# Side-chain swaps in a minibinder for a NifU-family protein

The target was a bacterial SUF system FeS assembly protein of the NifU family, or possibly one domain of it, and the binder was an 82-residue miniprotein.

Target: MDIYAQNIIDHYHAPHNCGRLSEPKLSSSQVNISCGDQIVVDMKIEDDKIKDLKFEADGCAISIAAMSLLSDYLLNKNKAEVLALKYQDILNILGVPVAERRYKCVLLGLLAVQNIILKAENNPERTWDDLL

Starting binder: MLEKFKKFVEENAKEESEIMKKIMEVNLKDSVKEVEEMLKKNKGGLTEEQRERLKVIARKFAGDDEELFQQLFEILIDEFNQ

The site combined a helical face of the target (Ala5, Ile8, Ile9, Tyr12, His13), a region around Cys35, Asp58 and Cys60, and a loop bearing Arg101 and Arg102. Binder helix 2 lay along the helical face, while helix 3 crossed the Asp58 region. All structures were generated by models, and all effects on binding were predicted from them, not measured. Each step altered the template, meaning the best design so far.

## 1. S17L, D30L and K60N

Binder loop residue Ser17 grazed target Pro97, and Asp30 hydrogen-bonded to target Tyr12 and His13. Binder Lys60 formed a salt bridge with target Asp58, lay against Gly59 and Cys60, and made a backbone hydrogen bond with Arg102. The swaps brought a large predicted loss, leaving no reliable pose. Removing charged partners for the target may have contributed, but the effects were inseparable.

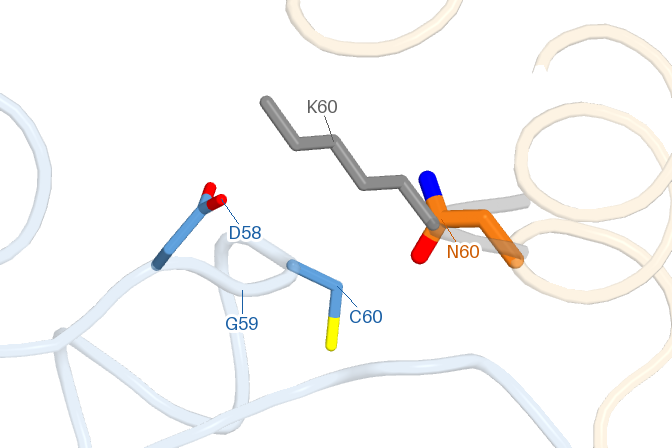
K60N beside target Asp58, Gly59 and Cys60, with the old side chain gray, the new one orange and target residues blue. The close-ups each come from a single predicted structure, whose polar contacts are dashed; the text counts only contacts that most of the models share.

## 2. M24R and R59F

Met24, in binder helix 2, brushed target Arg102, while Arg59, in helix 3, rested on target Ser34. The modelled interface deteriorated, and the binder could not be placed with confidence. A new arginine near the target's Arg102 might have been repelled, though R59F could equally have been responsible.

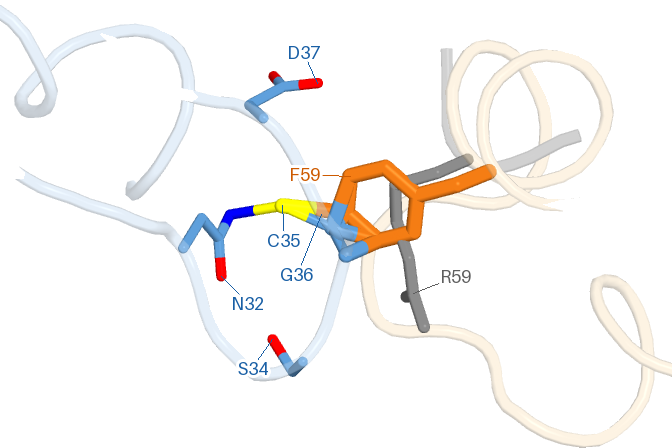
R59F near target Ser34, Cys35 and Gly36.

## 3. K22E and G63L

Binder Lys22 lay against target Asp2 and Ala5, and Gly63, in the loop after helix 3, scarcely reached target Arg101 and Arg102. The pair gave a predicted gain and became the template.

Glu22 contacted target Met1 and Ala5 and hydrogen-bonded to the backbone of Asp2, while Leu63 packed against the target's arginines. Binder Ile19 and Met20 gained contact with target Pro97 and Arg102, respectively, although binder residues 60 and 61 lost backbone hydrogen bonds to that loop. Either the new hydrogen bond or the added nonpolar surface could have helped.

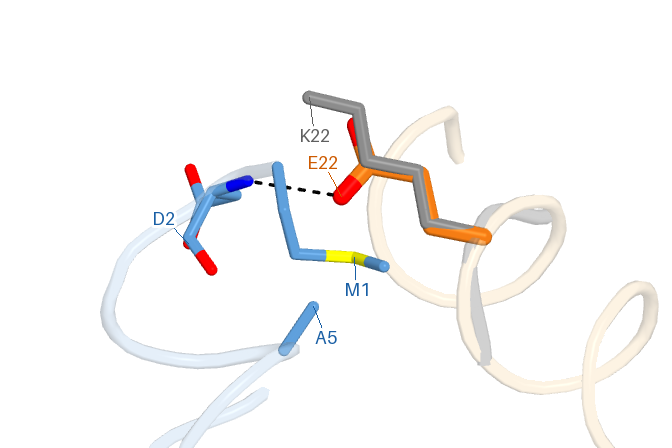
K22E beside target Met1, Asp2 and Ala5.

## 4. V26D

Val26, in binder helix 2, sat against target Ile9 and Tyr12. This swap was predicted to weaken binding. Asp26 held no consistent contact, probably because a carboxylate gave up favorable hydration without finding a partner on this greasy patch.

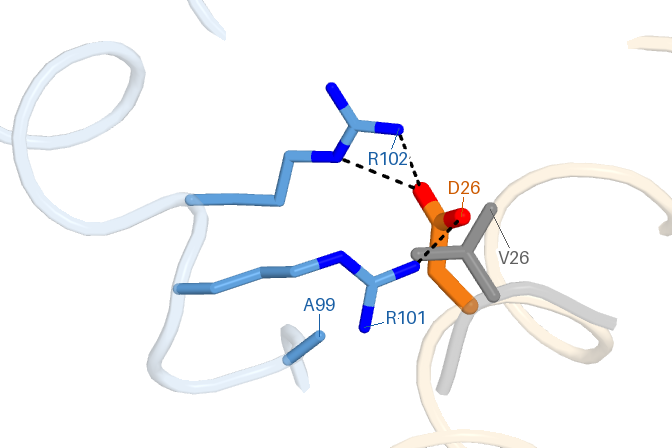
V26D, with the old binder laid onto the new pose and target Ala99, Arg101 and Arg102 drawn.

## 5. I19F, E22A and D30N

Along binder helix 2, Ile19 touched target Asp2, Ala5, Val96 and Pro97, Glu22 engaged the target's N-terminus, and Asp30 bonded to its Tyr12 and His13. The variant was a much poorer predicted binder, with no dependable pose. Phenylalanine may have crowded the site, or the loss of acidic groups may have mattered more.

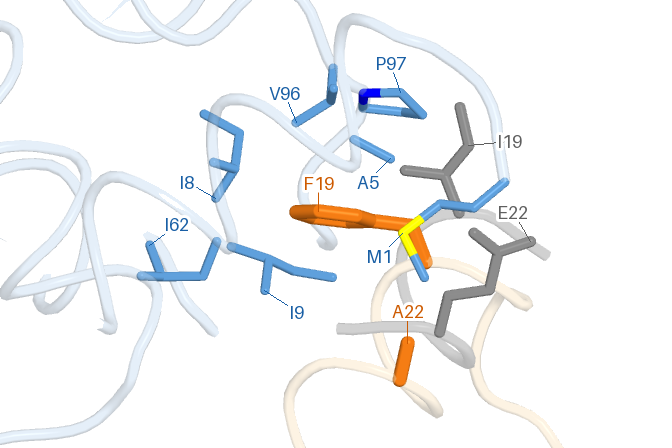
I19F and E22A near target Met1, Ala5, Val96 and Pro97.

## 6. E22L and L63N

Binder Glu22 hydrogen-bonded to the backbone of target Asp2, and Leu63 leaned on target Arg101 and Arg102. The modelled interface deteriorated sharply, and its arrangement became uncertain. Leucine's side chain cannot hydrogen-bond and asparagine offers little nonpolar surface, so either swap could have been costly.

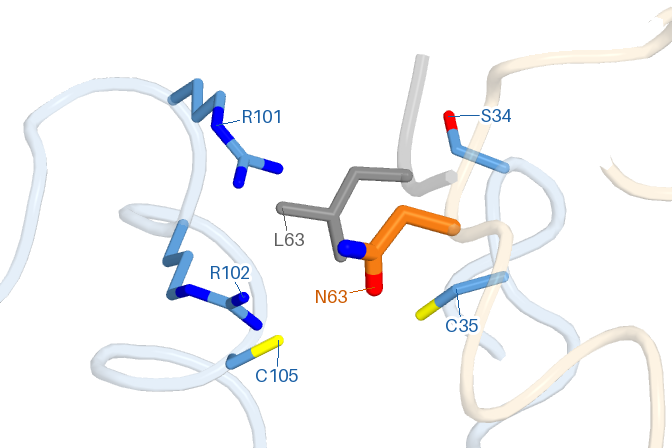
L63N near target Cys35, Arg101 and Arg102.

## 7. N27Q

Asn27, in binder helix 2, hydrogen-bonded to target Tyr12. Lengthening it by one methylene produced a large predicted gain, and the swap entered the template.

Gln27 packed against target Cys60 and hydrogen-bonded to the backbone of Ala61, while binder Met20 picked up target Val98. The extra reach probably let the amide find a better partner, since a backbone group at the start of a helix offers a relatively fixed anchor.

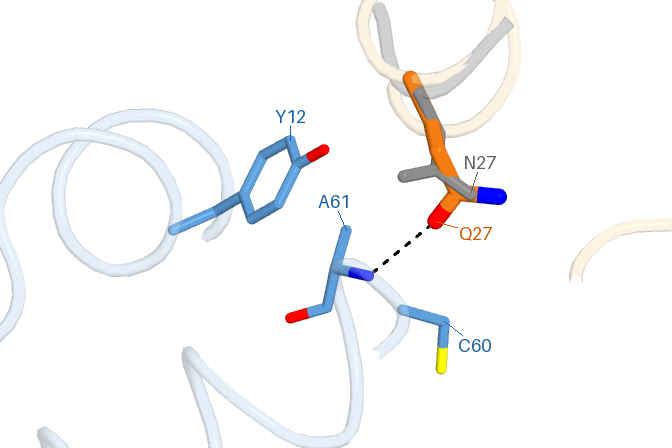
N27Q among target Tyr12, Cys60 and Ala61.

## 8. E22D, R53Q and K60M

Binder Glu22 contacted target Met1, Asp2 and Ala5. In helix 3, Arg53 and Lys60 each formed a salt bridge with target Asp58, and Lys60 also touched Gly59. The outcome was a predicted loss.

Asp22 retained only target Met1, Gln53 had no stable contact, and Met60 rested on target Cys60. Binder Arg59 gained target Gly36, but Asp58 had lost its positive partners, a plausible cause of the decline.

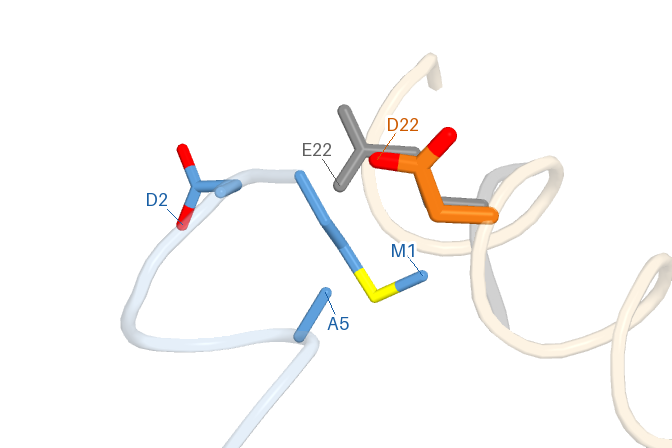
E22D beside target Met1, Asp2 and Ala5.

## 9. E22D

Here binder Glu22, which touched target Met1 and Ala5 and bonded to the Asp2 backbone, was shortened on its own. Predicted binding was essentially unchanged, and the template was retained. Asp22 again reached only Met1, so the hydrogen bond appeared dispensable, and the loss in step 8 more likely arose from R53Q, K60M or both.

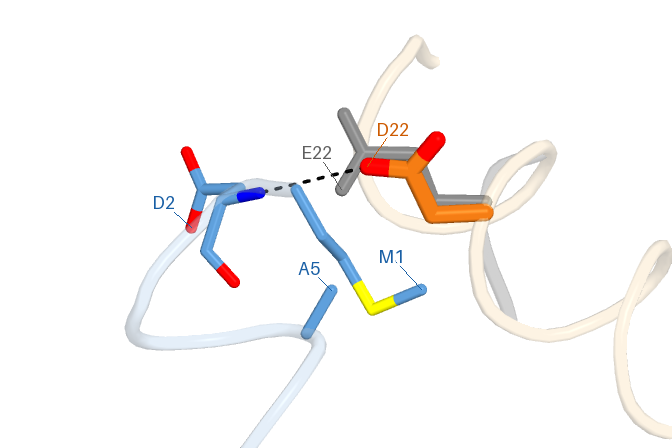
E22D as a single swap, with target Met1, Asp2 and Ala5.

## 10. E22H, I23W and L63Y

Binder Glu22 met the target's N-terminus, Ile23 nestled against target Ala5 and Ile8, and Leu63 touched target Cys35, Arg101 and Arg102. Together the swaps were predicted to weaken binding greatly, and no credible pose emerged. The rings may have been too bulky, particularly tryptophan between closely packed helices, but none was tested alone.

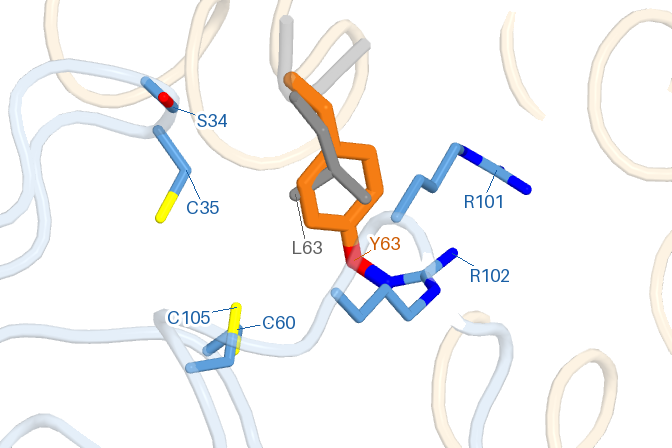
L63Y near target Cys35, Arg101, Arg102 and Cys105.

## 11. E10L

Glu10, in binder helix 1, had no persistent contact with the target. The modelled interface held about level, and the swap was not kept. Leu10 also stayed clear of the target, which probably explained the indifference. Elsewhere, binder Gln27 added packing with target Tyr12 and Ala61, while Met20 lost target Val98.

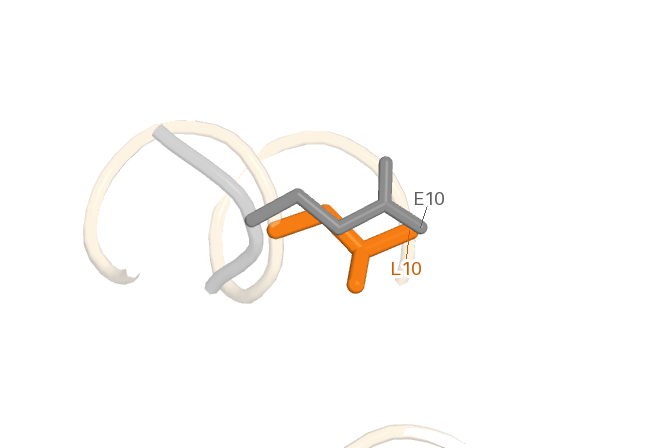
E10L, with no target residue close enough to be drawn.

## 12. I23M and D30N

Binder Ile23 packed against target Ala5 and Ile8, and Asp30 hydrogen-bonded to target His13. A large predicted loss followed, without a trustworthy pose. Both swaps roughly preserved size, which suggested that isoleucine's branched shape, aspartate's charge or both were important.

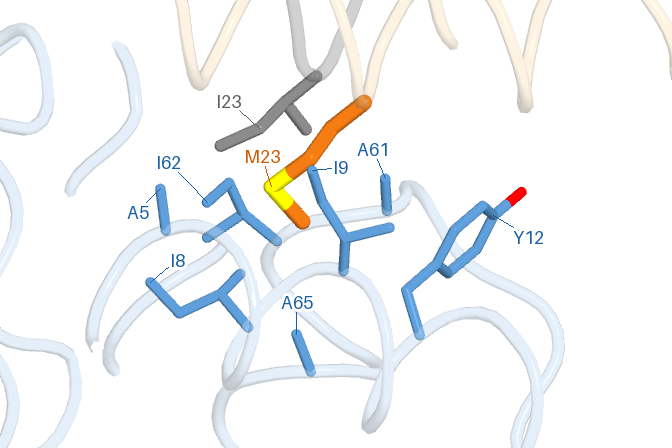
I23M among target Ala5, Ile8, Ile9 and Ile62.

## 13. Q27Y and D30F

Binder Gln27 touched target Cys60 and bonded to the Ala61 backbone, while Asp30, a helical turn away, bonded to target His13. This design was a far poorer predicted binder and could not be reliably positioned. Large rings probably could not reproduce the hydrogen bonding of the amide and carboxylate.

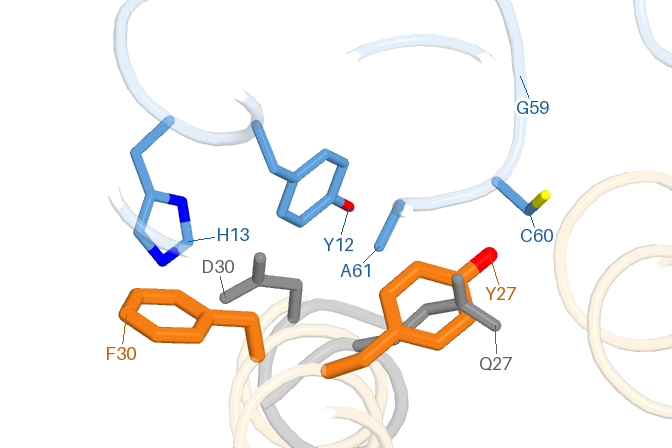
Q27Y and D30F near target Tyr12, His13, Cys60 and Ala61.

## 14. V26I and D30L

Binder Val26 rested on target Ile9, next to the hydrogen bond between binder Asp30 and target His13. The modelled interface deteriorated severely.

Ile26 still touched target Ile9, Leu30 packed against target Tyr12 and His13, and binder Gln27 also reached Tyr12. Nonpolar contact apparently failed to replace the hydrogen bond, although the extra bulk at position 26 may have shared the blame.

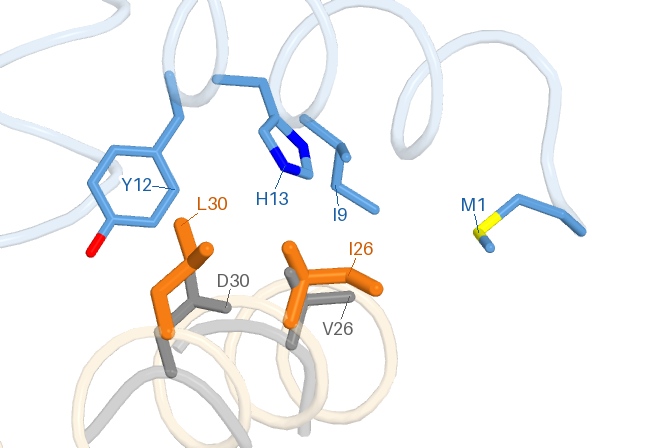
V26I and D30L beside target Ile9, Tyr12 and His13.

## 15. V26L, R59V and K60R

Binder Val26 touched target Ile9, Arg59 lay along target Ser34 and Cys35, and Lys60 paired with target Asp58 beside Gly59. The combination was predicted to weaken binding.

Leu26 kept target Ile9, and Val59 kept only Cys35. Arg60 formed salt bridges with target Asp37 and Asp58, bonded to the Gly36 backbone and touched Gly59 and Cys60. Binder Val56 gained target Gly36, whereas Met20 lost Val98. These contacts did not clearly explain the loss.

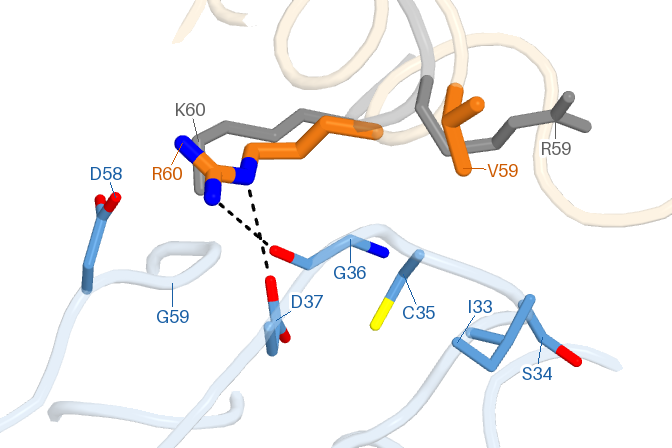
K60R and R59V near target Ser34, Cys35, Asp37 and Asp58.

## 16. D30Q and A62S

Binder Asp30 bonded to target His13, and Ala62, ending helix 3, just reached target Arg101. The variant was a poorer predicted binder.

Gln30 bonded to target Tyr12 instead, and Ser62 only skimmed the target's arginines. Binder Lys14 and Glu15 engaged the arginine loop, but Glu16 lost target Arg102, Met20 lost Val98 and Arg59 lost Ser34. Giving up His13 was one possible cause amid this rearrangement.

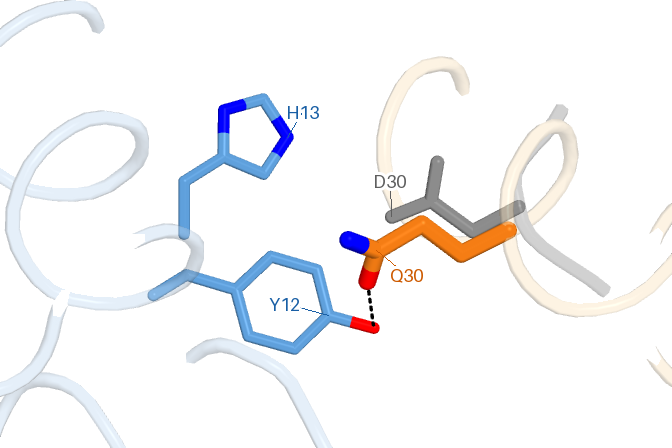
D30Q beside target Tyr12 and His13.

## 17. K14G, E16D and I77E

In the loop before binder helix 2, Glu16 formed salt bridges with target Arg101 and Arg102. Neither nearby Lys14 nor Ile77, in helix 4, consistently touched the target. The modelled interface improved, and all three swaps were carried forward.

Asp16 preserved the salt bridges, Gly14 grazed target Arg101, and Glu77 remained out of contact. Binder Met24, Gln27 and Arg59 gained packing with target Arg102, Tyr12 and Gly36, respectively. Removing a positive charge near the arginines may have helped, but no swap could be credited individually.

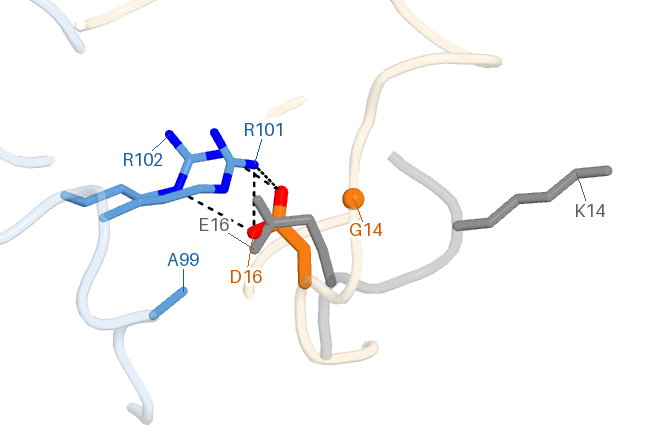
E16D and K14G near target Ala99, Arg101 and Arg102.

## The resulting design

The best design carried K14G, E16D, K22E, N27Q, G63L and I77E. It was a far better predicted binder than the starting sequence, with a confidently modelled interface.

Final binder: MLEKFKKFVEENAGEDSEIMKEIMEVQLKDSVKEVEEMLKKNKGGLTEEQRERLKVIARKFALDDEELFQQLFEILEDEFNQ

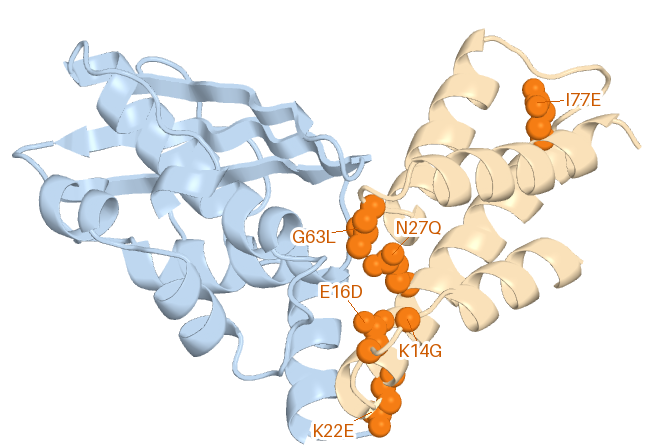
The final complex, with the target pale blue, the binder pale orange and side chains that differ from the start as orange spheres.

## What the predictions favored

Binder helix 2 carried much of the interface. The clearest preference was for glutamine at position 27, long enough to reach the target's Ala61 backbone. The predictions also favored aliphatic side chains at binder positions 19, 23 and 26 against the target's helical face, and aspartate at 30 beside target Tyr12 and His13. Every variant lacking Asp30 fared worse, though each carried other swaps. Position 22 accepted either acidic residue.

Elsewhere, the favored design placed basic residues at binder positions 53 and 60 opposite target Asp58, and Arg59 along target Ser34 to Gly36. It met the target's Arg101 and Arg102 with an acid at position 16 and nonpolar packing from Met20, Met24 and Leu63.

The predictions argued against aspartate at binder position 26 and, on the evidence of combined swaps only, against leaving target Asp58 unpaired or introducing aromatic rings at binder positions 19, 23, 27, 30, 59 and 63.